Target, a bacterial NIPSNAP family protein: MTAMSERIFELRTYVTNPGKLAALHRRFREHTLGLFERHGMEVVGFFTPTEGPDAERTLIYLLAFPDRATADQAWQNFRTDPDWIKAKDESEVDGPLMERIESQFLDPTDYSPVR

Starting binder, a 126-residue nanobody (VHH): QVQLVESGGGLVQAGGSLRLSCAASGNIYRERLWGWYRQTPGSQRELVATIYLLEGTSAGNTNYVDSVKGRFTISGDNAKNTVYLQMSSLKPEDTAVYYCNLEAWTEDGVTYYEYWGQGTQVTVSS

Structure prediction before any mutation:
């Protein structure tokens, strides 16, 4: 029976400014993962492209949320968390890390092993 | 492209007040985190205050660094694409260049933008 609520997913693609991917990885390891946990933002996985024109400056990750309203509230809570703002500011003393961030919300298919 | 323009800085006596403004030109997106930062020579920029605003609202969640709580108030006016910092009971240690910052997200959070102003000098004499 699949009457239990299905989760929604958010695929996020971070493309850094040149030379900033290592700093982004450090920010995730040292701050972002803990802040995701604090705000109930379940991580499914983190990936980097194996090849392609932007592979050396790209991080891709997938989050899971119970529904869209919960995702929106979690992001608001995360973005306004003073610990996050401090971590971002410290990571960017030599300039911004990100060139662009892209996001897409997804529904799982009924055959997906991750639902 | 959004540009941020600060105004309202200047020289003021200790105990006095100033109101900083930061106006955004161009299209402003639904979800916004405004910030005021300050910097003295030889130091890193310090966060002073933030306000989180959604399109169609003028009230939002605010945060302040401890050294300005009770003295500074951040507010926004979405209709004017503007954020303000009301500074009261100013102290010589508030002397700095003040910068506004805007982080903005499109309606679905798909695209992220960040902008910085050029800064406005605040000088508090004793």
């Amino acid at each position: 029976m699949t009457a239990m609520s299905e989760r929604i997913f958010e695929l996020r693609t971070y493309v850094t400014n040149p030379g900033k991917l290592a700093a982004l990885h450090r920010r995730f390891r040292e701050h972002t993962l803990g802040l995701f946990e604090r705000h109930g933002m379940e991580v499914v996985g983190f990936f980097t492209p194996t090849e392609g024109p932007d592979a050396e400056r790209t991080l891709i990750y997938l989050l899971a949320f119970p529904d869209r309203a919960t995702a929106d509230q979690a992001w608001q809570n995360f973005r306004t968390d003073p610990d996050w703002i401090k971590a971002k500011d410290e990571s960017e003393v030599d300039g911004p890390l990100m060139e662009r961030i892209e996001s897409q919300f997804l529904d799982p298919t009924d055959y997906s092993p991750v639902r | 492209q959004v540009q941020l323009v600060e105004s309202g800085g200047g020289l003021v006596q200790a105990g006095g007040s100033l109101r900083l403004s930061c106006a955004a030109s161009g299209n402003i997106y639904r979800e916004r985190l405004w910030g005021w930062y300050r910097q003295t020579p030889g130091s890193q920029r310090e966060l002073v205050a933030t306000i989180y605003l959604l399109e169609g609202t003028s009230a939002g969640n605010t945060n302040y660094v401890d050294s300005v709580k009770g003295r500074f108030t951040i507010s926004g006016d979405n209709a004017k694409n503007t954020v303000y910092l009301q500074m009261s009971s100013l102290k010589p240690e508030d002397t700095a260049v003040y910068y506004c910052n805007l982080e903005a997200w499109t309606e679905d959070g798909v695209t992220y933008y960040e902008y910085w102003g050029q800064g406005t000098q605040v000088t508090v004499s004793s």

The site spanned a helical stretch of the target, including Q76, R79, T80, I85, K88 and D89, and a strand around I101. At the start, binder E31 and E114 formed salt bridges with target R79 and K88, respectively. Binder Y52 lay against target Q76 and T80, W105 against target R79, and Y112 against target I101. In the framework, Y37 hydrogen-bonded to target D89.

All structures and binding outcomes here were computed, not measured. Numbering is sequential along each chain, with no antibody scheme, and residues are the binder's unless marked as the target's. Each step was built on and compared with the incumbent, the best design up to then.

Step 1, T106G+G109P, improved predicted binding and became the incumbent. In CDR3, position 106 had no steady contact either way, and P109 only grazed target E102 and S103. Elsewhere, Y112 gained a backbone hydrogen bond with target I101 and N61 a hydrogen bond to target T80, while L47 left target I85. The swaps may have acted through loop shape, since glycine frees a backbone and proline restricts it.

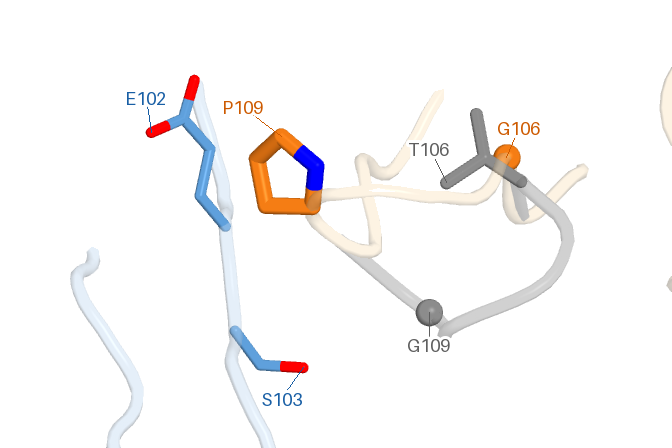
G109P and T106G near target E102 and S103, with the old binder laid onto the new pose, old side chains gray, new ones orange and target residues blue. Dashes in these pictures mark polar contacts in a single prediction; a bond that most other predictions lack is treated as absent in the text.

Step 2, E31Y+Y52F, ranked far lower, and no reliable pose emerged. In CDR1, tyrosine removed the charge that had paired with target R79. In CDR2, phenylalanine kept the ring beside target Q76 and T80 but dropped its hydroxyl. Either could have mattered.

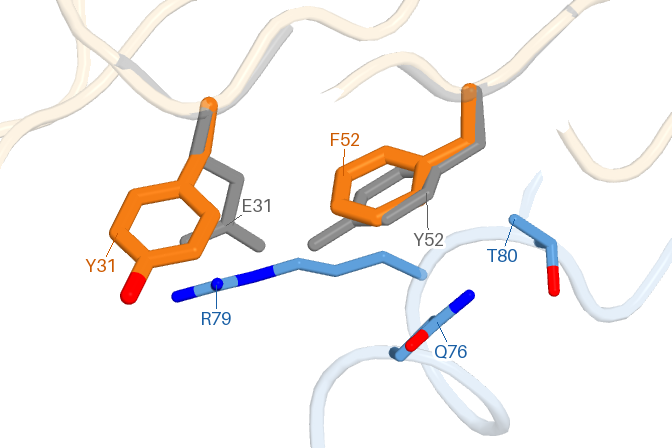
Y52F and E31Y laid onto the earlier pose, with target Q76, R79 and T80.

Step 3, L33I+Y52R+P109G, was predicted to impair binding severely, leaving the pose uncertain. L33 and P109 had made only glancing contacts, so Y52R was the likelier cause. It replaced a well-seated ring with a flexible positive side chain near target R79.

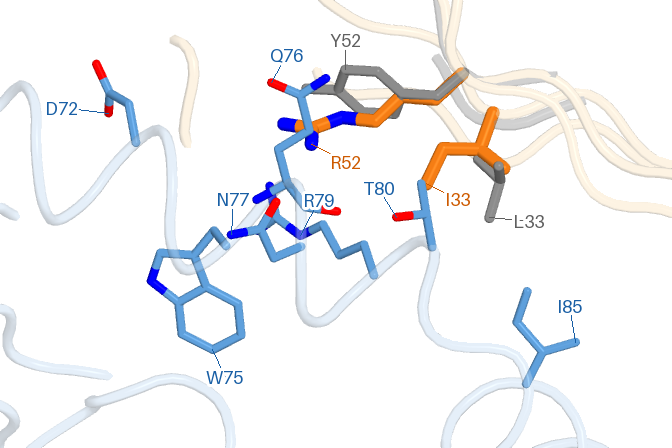
Y52R and L33I laid onto the earlier pose, with target Q76, R79, T80 and I85.

With step 4, P109D+Y112D, predicted binding was greatly reduced. D109 still brushed target S103, but D112 lost both the packing and the backbone bond with target I101. The hydrogen bonds from N61 and N63 to target T80 also disappeared. A short, charged side chain was probably a poor cover for a hydrophobic isoleucine.

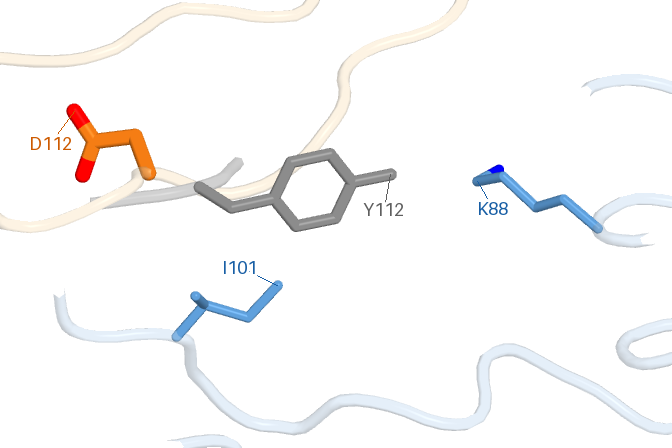
Y112D with target K88 and I101.

Step 5, Y52T+V110I, ranked far below the incumbent and could not be placed with confidence. Threonine offered much less surface to target Q76 and T80. V110 had bonded to target S103 through its backbone, which isoleucine could in principle also do, so suspicion fell more on position 52.

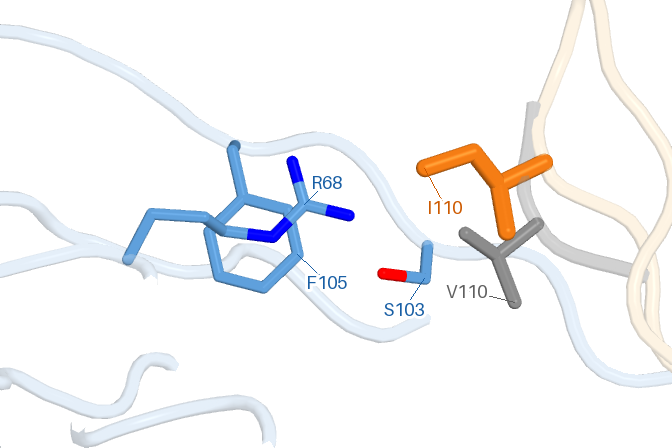
V110I with target R68, S103 and F105.

Step 6, L33P+Y52T+W105R, sharply reduced predicted binding, with no dependable pose. Besides shrinking Y52, it put a proline into CDR1 and swapped the tryptophan lying on target R79 for a like-charged arginine. These liabilities could not be separated.

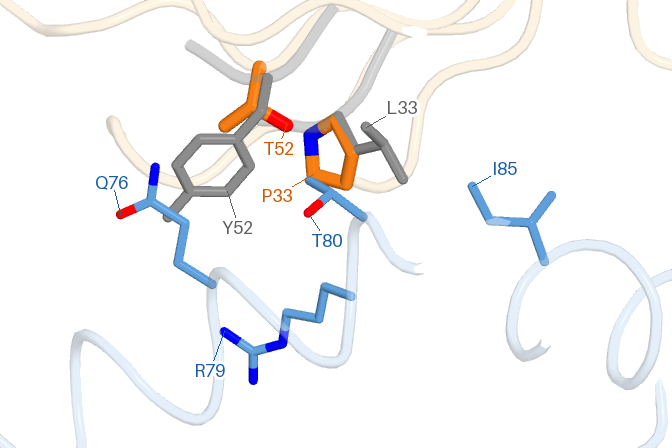
Y52T and L33P laid onto the earlier pose, with target Q76, R79, T80 and I85.

Step 7, Y52A+P109A, ranked much lower and gave no trustworthy pose. Alanine removed nearly all the side chain facing target Q76 and T80, whereas P109 had little contact to lose. This again implicated Y52 without isolating it.

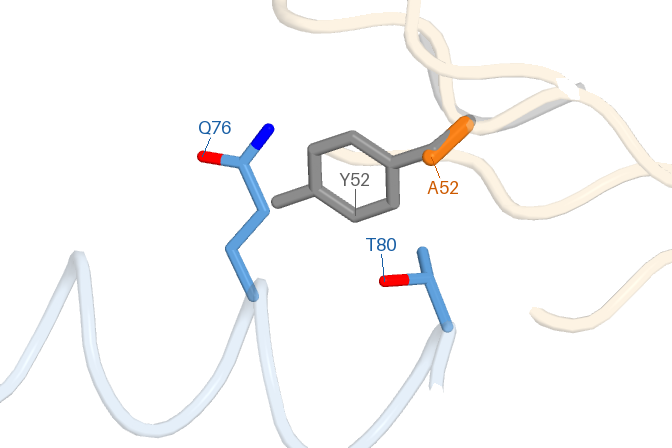
Y52A laid onto the earlier pose, with target Q76 and T80.

Step 8, E103Q+D108N+P109G, was predicted to improve binding and took over as incumbent. Q103 settled against target K88, which the glutamate had only grazed, and N108 came within light contact of target S103, Q104 and F105.

The strand pairing also slid by one residue. The backbone bond with target S103 passed from V110 to G109, and the one with target I101 from Y112 to T111. V110 now rested on target R100, and T111 gained packing against target S103. This register may explain the gain, but no single swap could be credited, and the starting design had carried G109 without that bond.

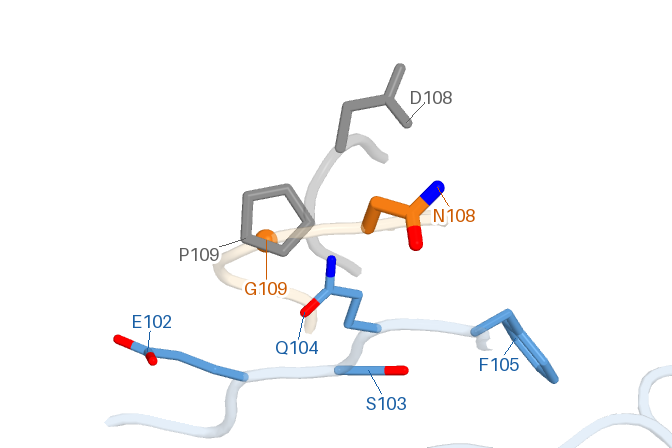
P109G and D108N with target E102, S103, Q104 and F105.

Step 9, T111I alone, ranked higher and was carried forward. The backbone bond with target I101 and the packing against target I101 and S103 stayed, while packing with target E102 dropped away. Isoleucine kept threonine's strand-friendly β-branching but replaced the hydroxyl with hydrocarbon, which plausibly suited target I101 better.

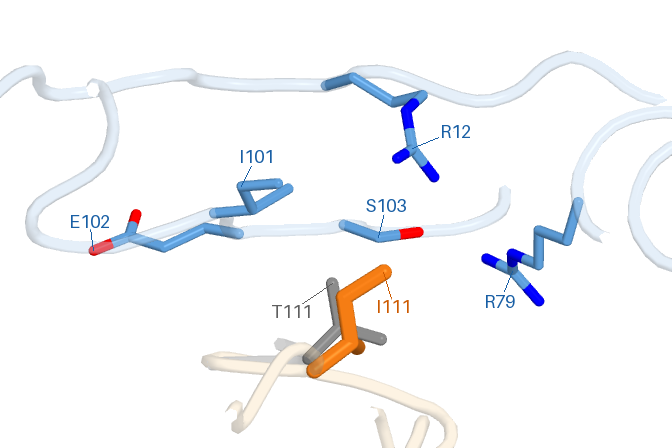
T111I with target R12, R79, I101, E102 and S103.

After step 10, W105M+I111F+Y112P, predicted binding was far lower and the pose unresolved. The tryptophan against target R79 was gone, and both residues covering target I101 had changed. Phenylalanine may have been too bulky, and proline could have distorted the paired strand.

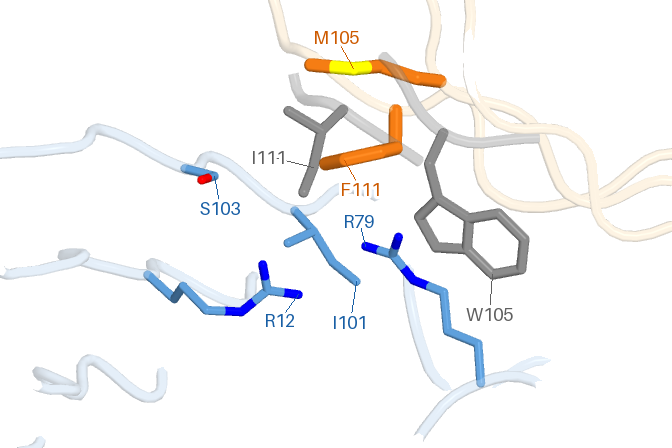
I111F and W105M with target R12, R79, I101 and S103.

Step 11, Q103E+I111R, was predicted to impair binding heavily. E103 still lay against target K88, but R111 lost the backbone bond and merely skimmed target I101 and E102. V110 also left target R100. Since earlier incumbents had carried E103, the likelier problem was a long positive side chain at a hydrophobic spot near target R12 and R79.

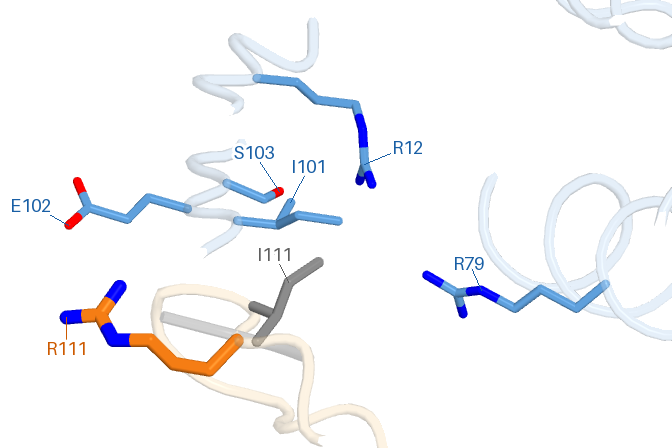
I111R with target R12, R79, I101, E102 and S103.

Step 12, G109D+E114D, ranked lower. D114 kept the salt bridge with target K88 and, like the glutamate, sat close to the negative target E92. D109 lost the backbone bond with target S103, suggesting that this register preferred glycine there.

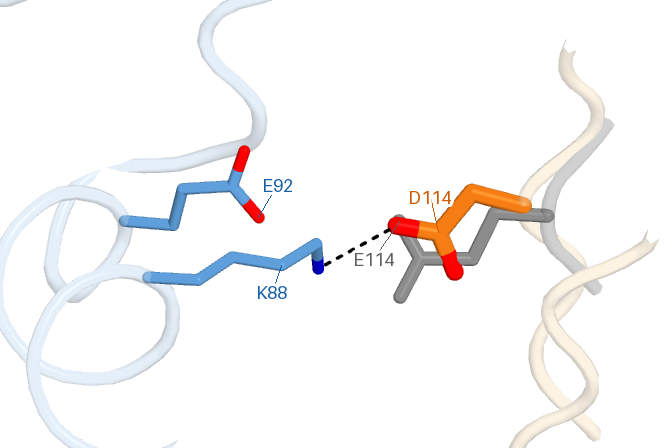
E114D with target K88 and E92.

In step 13, E31W+I111M, predicted binding was reduced. M111 preserved the backbone bond and packing on the strand, adding target E102. W31 gave up the salt bridge and packing with target R79 and leaned on target D72 instead. Among other rearrangements, Y52 reached target R79 and L33 left target I85. The lost charge pair was the most obvious cost, though methionine may have contributed.

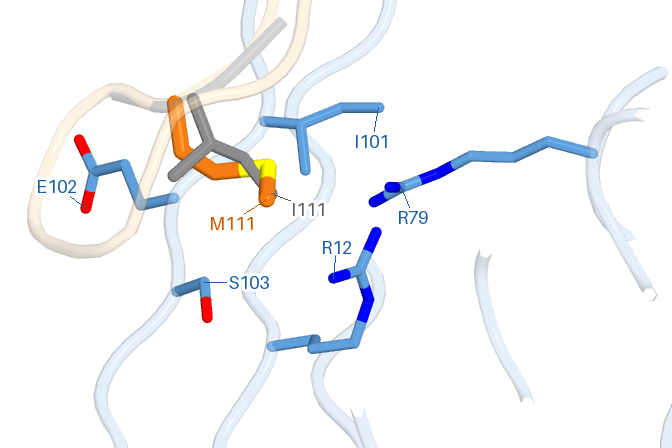
I111M with target R12, R79, I101, E102 and S103.

Step 14, R32G+L33F+I111G, ranked far lower, in a shifted pose. Position 32 made no steady contact before or after. G111 kept its backbone bond but had no side chain to pack, and F33 met target R79 and T80 instead of I85. Y37 lost target D89, and R30 approached the like-charged target R68. Backbone pairing at 111 was apparently not enough to hold the pose through these changes.

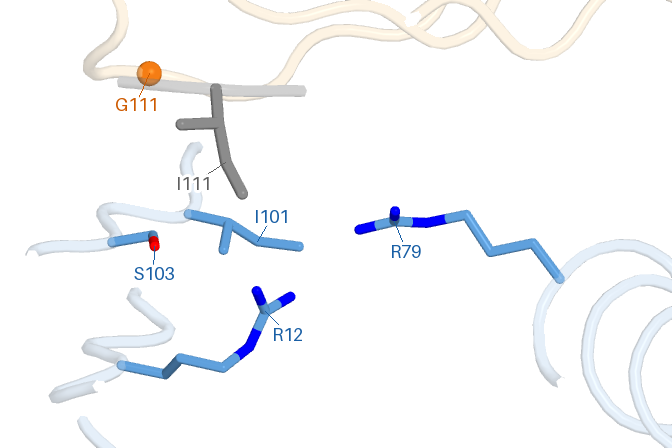
I111G with target R12, R79, I101 and S103.

Step 15, Y112W+Y113Q, improved predicted binding, giving a new incumbent. W112 kept contact with target I101 and extended to target M98, while position 113 had no steady contact in either form. The larger ring covering more hydrophobic surface was the natural explanation, although it was not tested alone.

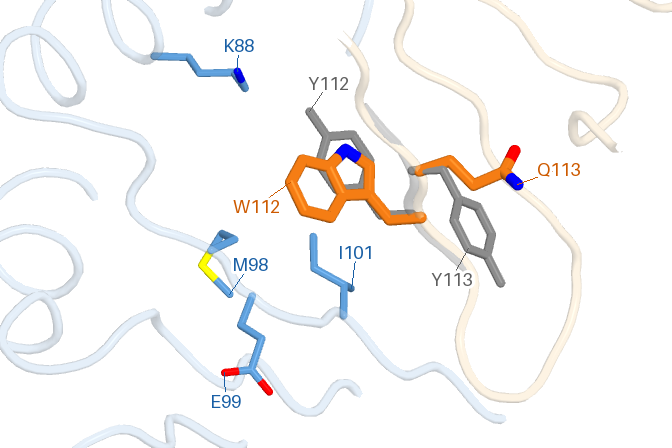
Y112W and Y113Q with target K88, M98, E99 and I101.

Step 16, Y52Q+E107Y, was predicted to impair binding. Q52 still lay against target Q76 and T80 and added a hydrogen bond to the backbone of target Q76. Y107 only grazed target R68. Despite new contacts from L54 and V110, E31 lost its packing with target R79 and L33 with target I85. Glutamine could evidently occupy this spot, but perhaps supported its neighbors less well than tyrosine.

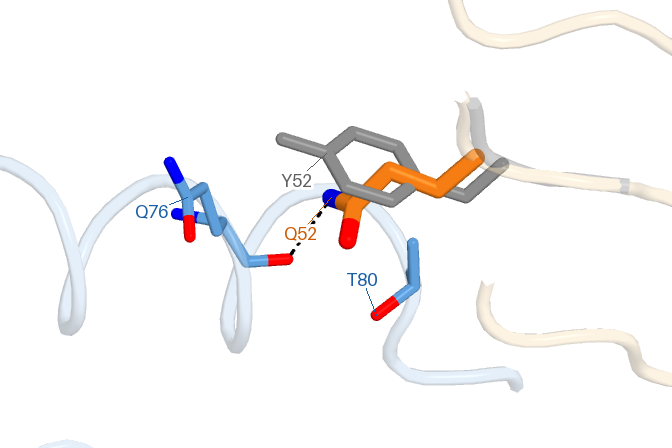
Y52Q with target Q76 and T80.

Step 17, W105D+W112Y, ranked much lower and displaced the binder. D105 made no steady contact, although its charge might have paired with target R79. Y112 moved from the target's M98 and I101 to its R79, while Q103 lost target K88 and Q44 lost target V93. Tyrosine had served at 112 before, so losing the broad W105 ring was probably the larger cost.

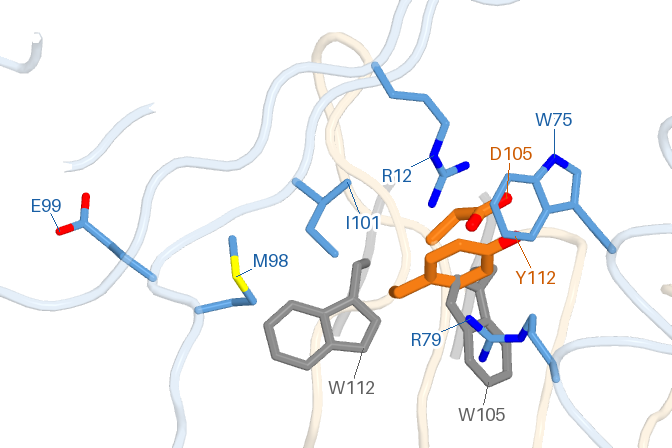
W112Y and W105D with target R12, W75, R79, M98, E99 and I101.

Step 18, Q103H+N108P, greatly reduced predicted binding, and the pose moved. H103 stayed against target K88, but P108 lost the light contacts with the target strand. Both E31 and W105 lost their packing with target R79, and R30 neared target R68. Proline may have bent the turn leading into the paired segment, though histidine could not be excluded.

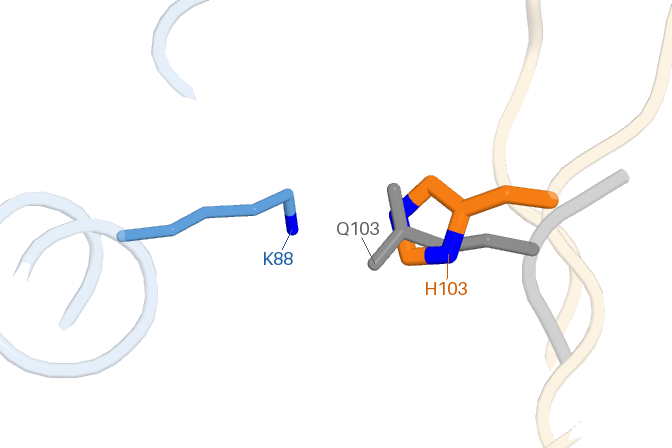
Q103H with target K88.

The best design overall came from step 15 and carried E103Q+T106G+D108N+T111I+Y112W+Y113Q, with position 109 back at glycine. It ranked far above the start, with a confidently predicted interface.

Final binder: QVQLVESGGGLVQAGGSLRLSCAASGNIYRERLWGWYRQTPGSQRELVATIYLLEGTSAGNTNYVDSVKGRFTISGDNAKNTVYLQMSSLKPEDTAVYYCNLQAWGENGVIWQEYWGQGTQVTVSS

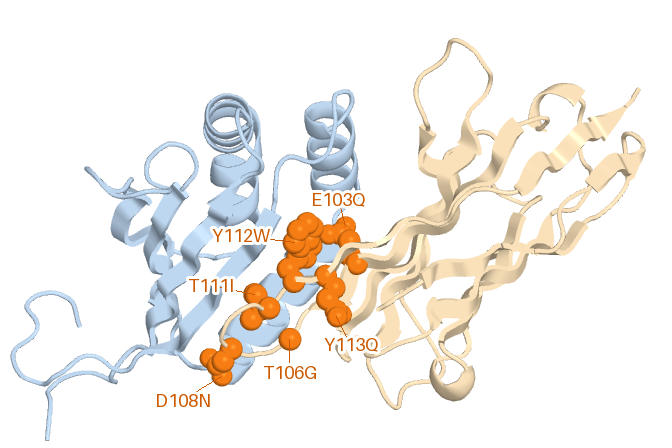
The whole final complex, with the target pale blue, the binder pale orange and side chains that differ from the start as orange spheres.

Along the target strand, the predictions favored CDR3 backbone pairing, from G109 to target S103 and from I111 to target I101, with V110 against target R100. They favored a medium-sized, branched hydrophobic side chain at 111, the one swap tested alone, and a large aromatic at 112 covering target M98 and I101.

On the helical side, they favored an acid at 31 and tryptophan at 105 around target R79, tyrosine at 52 against target Q76 and T80, and leucine at 33 against target I85. Glutamine at 103 and an acid at 114 flanked target K88, and Y37 bonded to target D89.

The predictions argued against replacing Y52 or W105, removing the charge at 31, putting charged residues at 111 or 112, stripping the side chain from 111, and placing proline at 108 or 112. These cautions all came from combined swaps, so each remained an inference.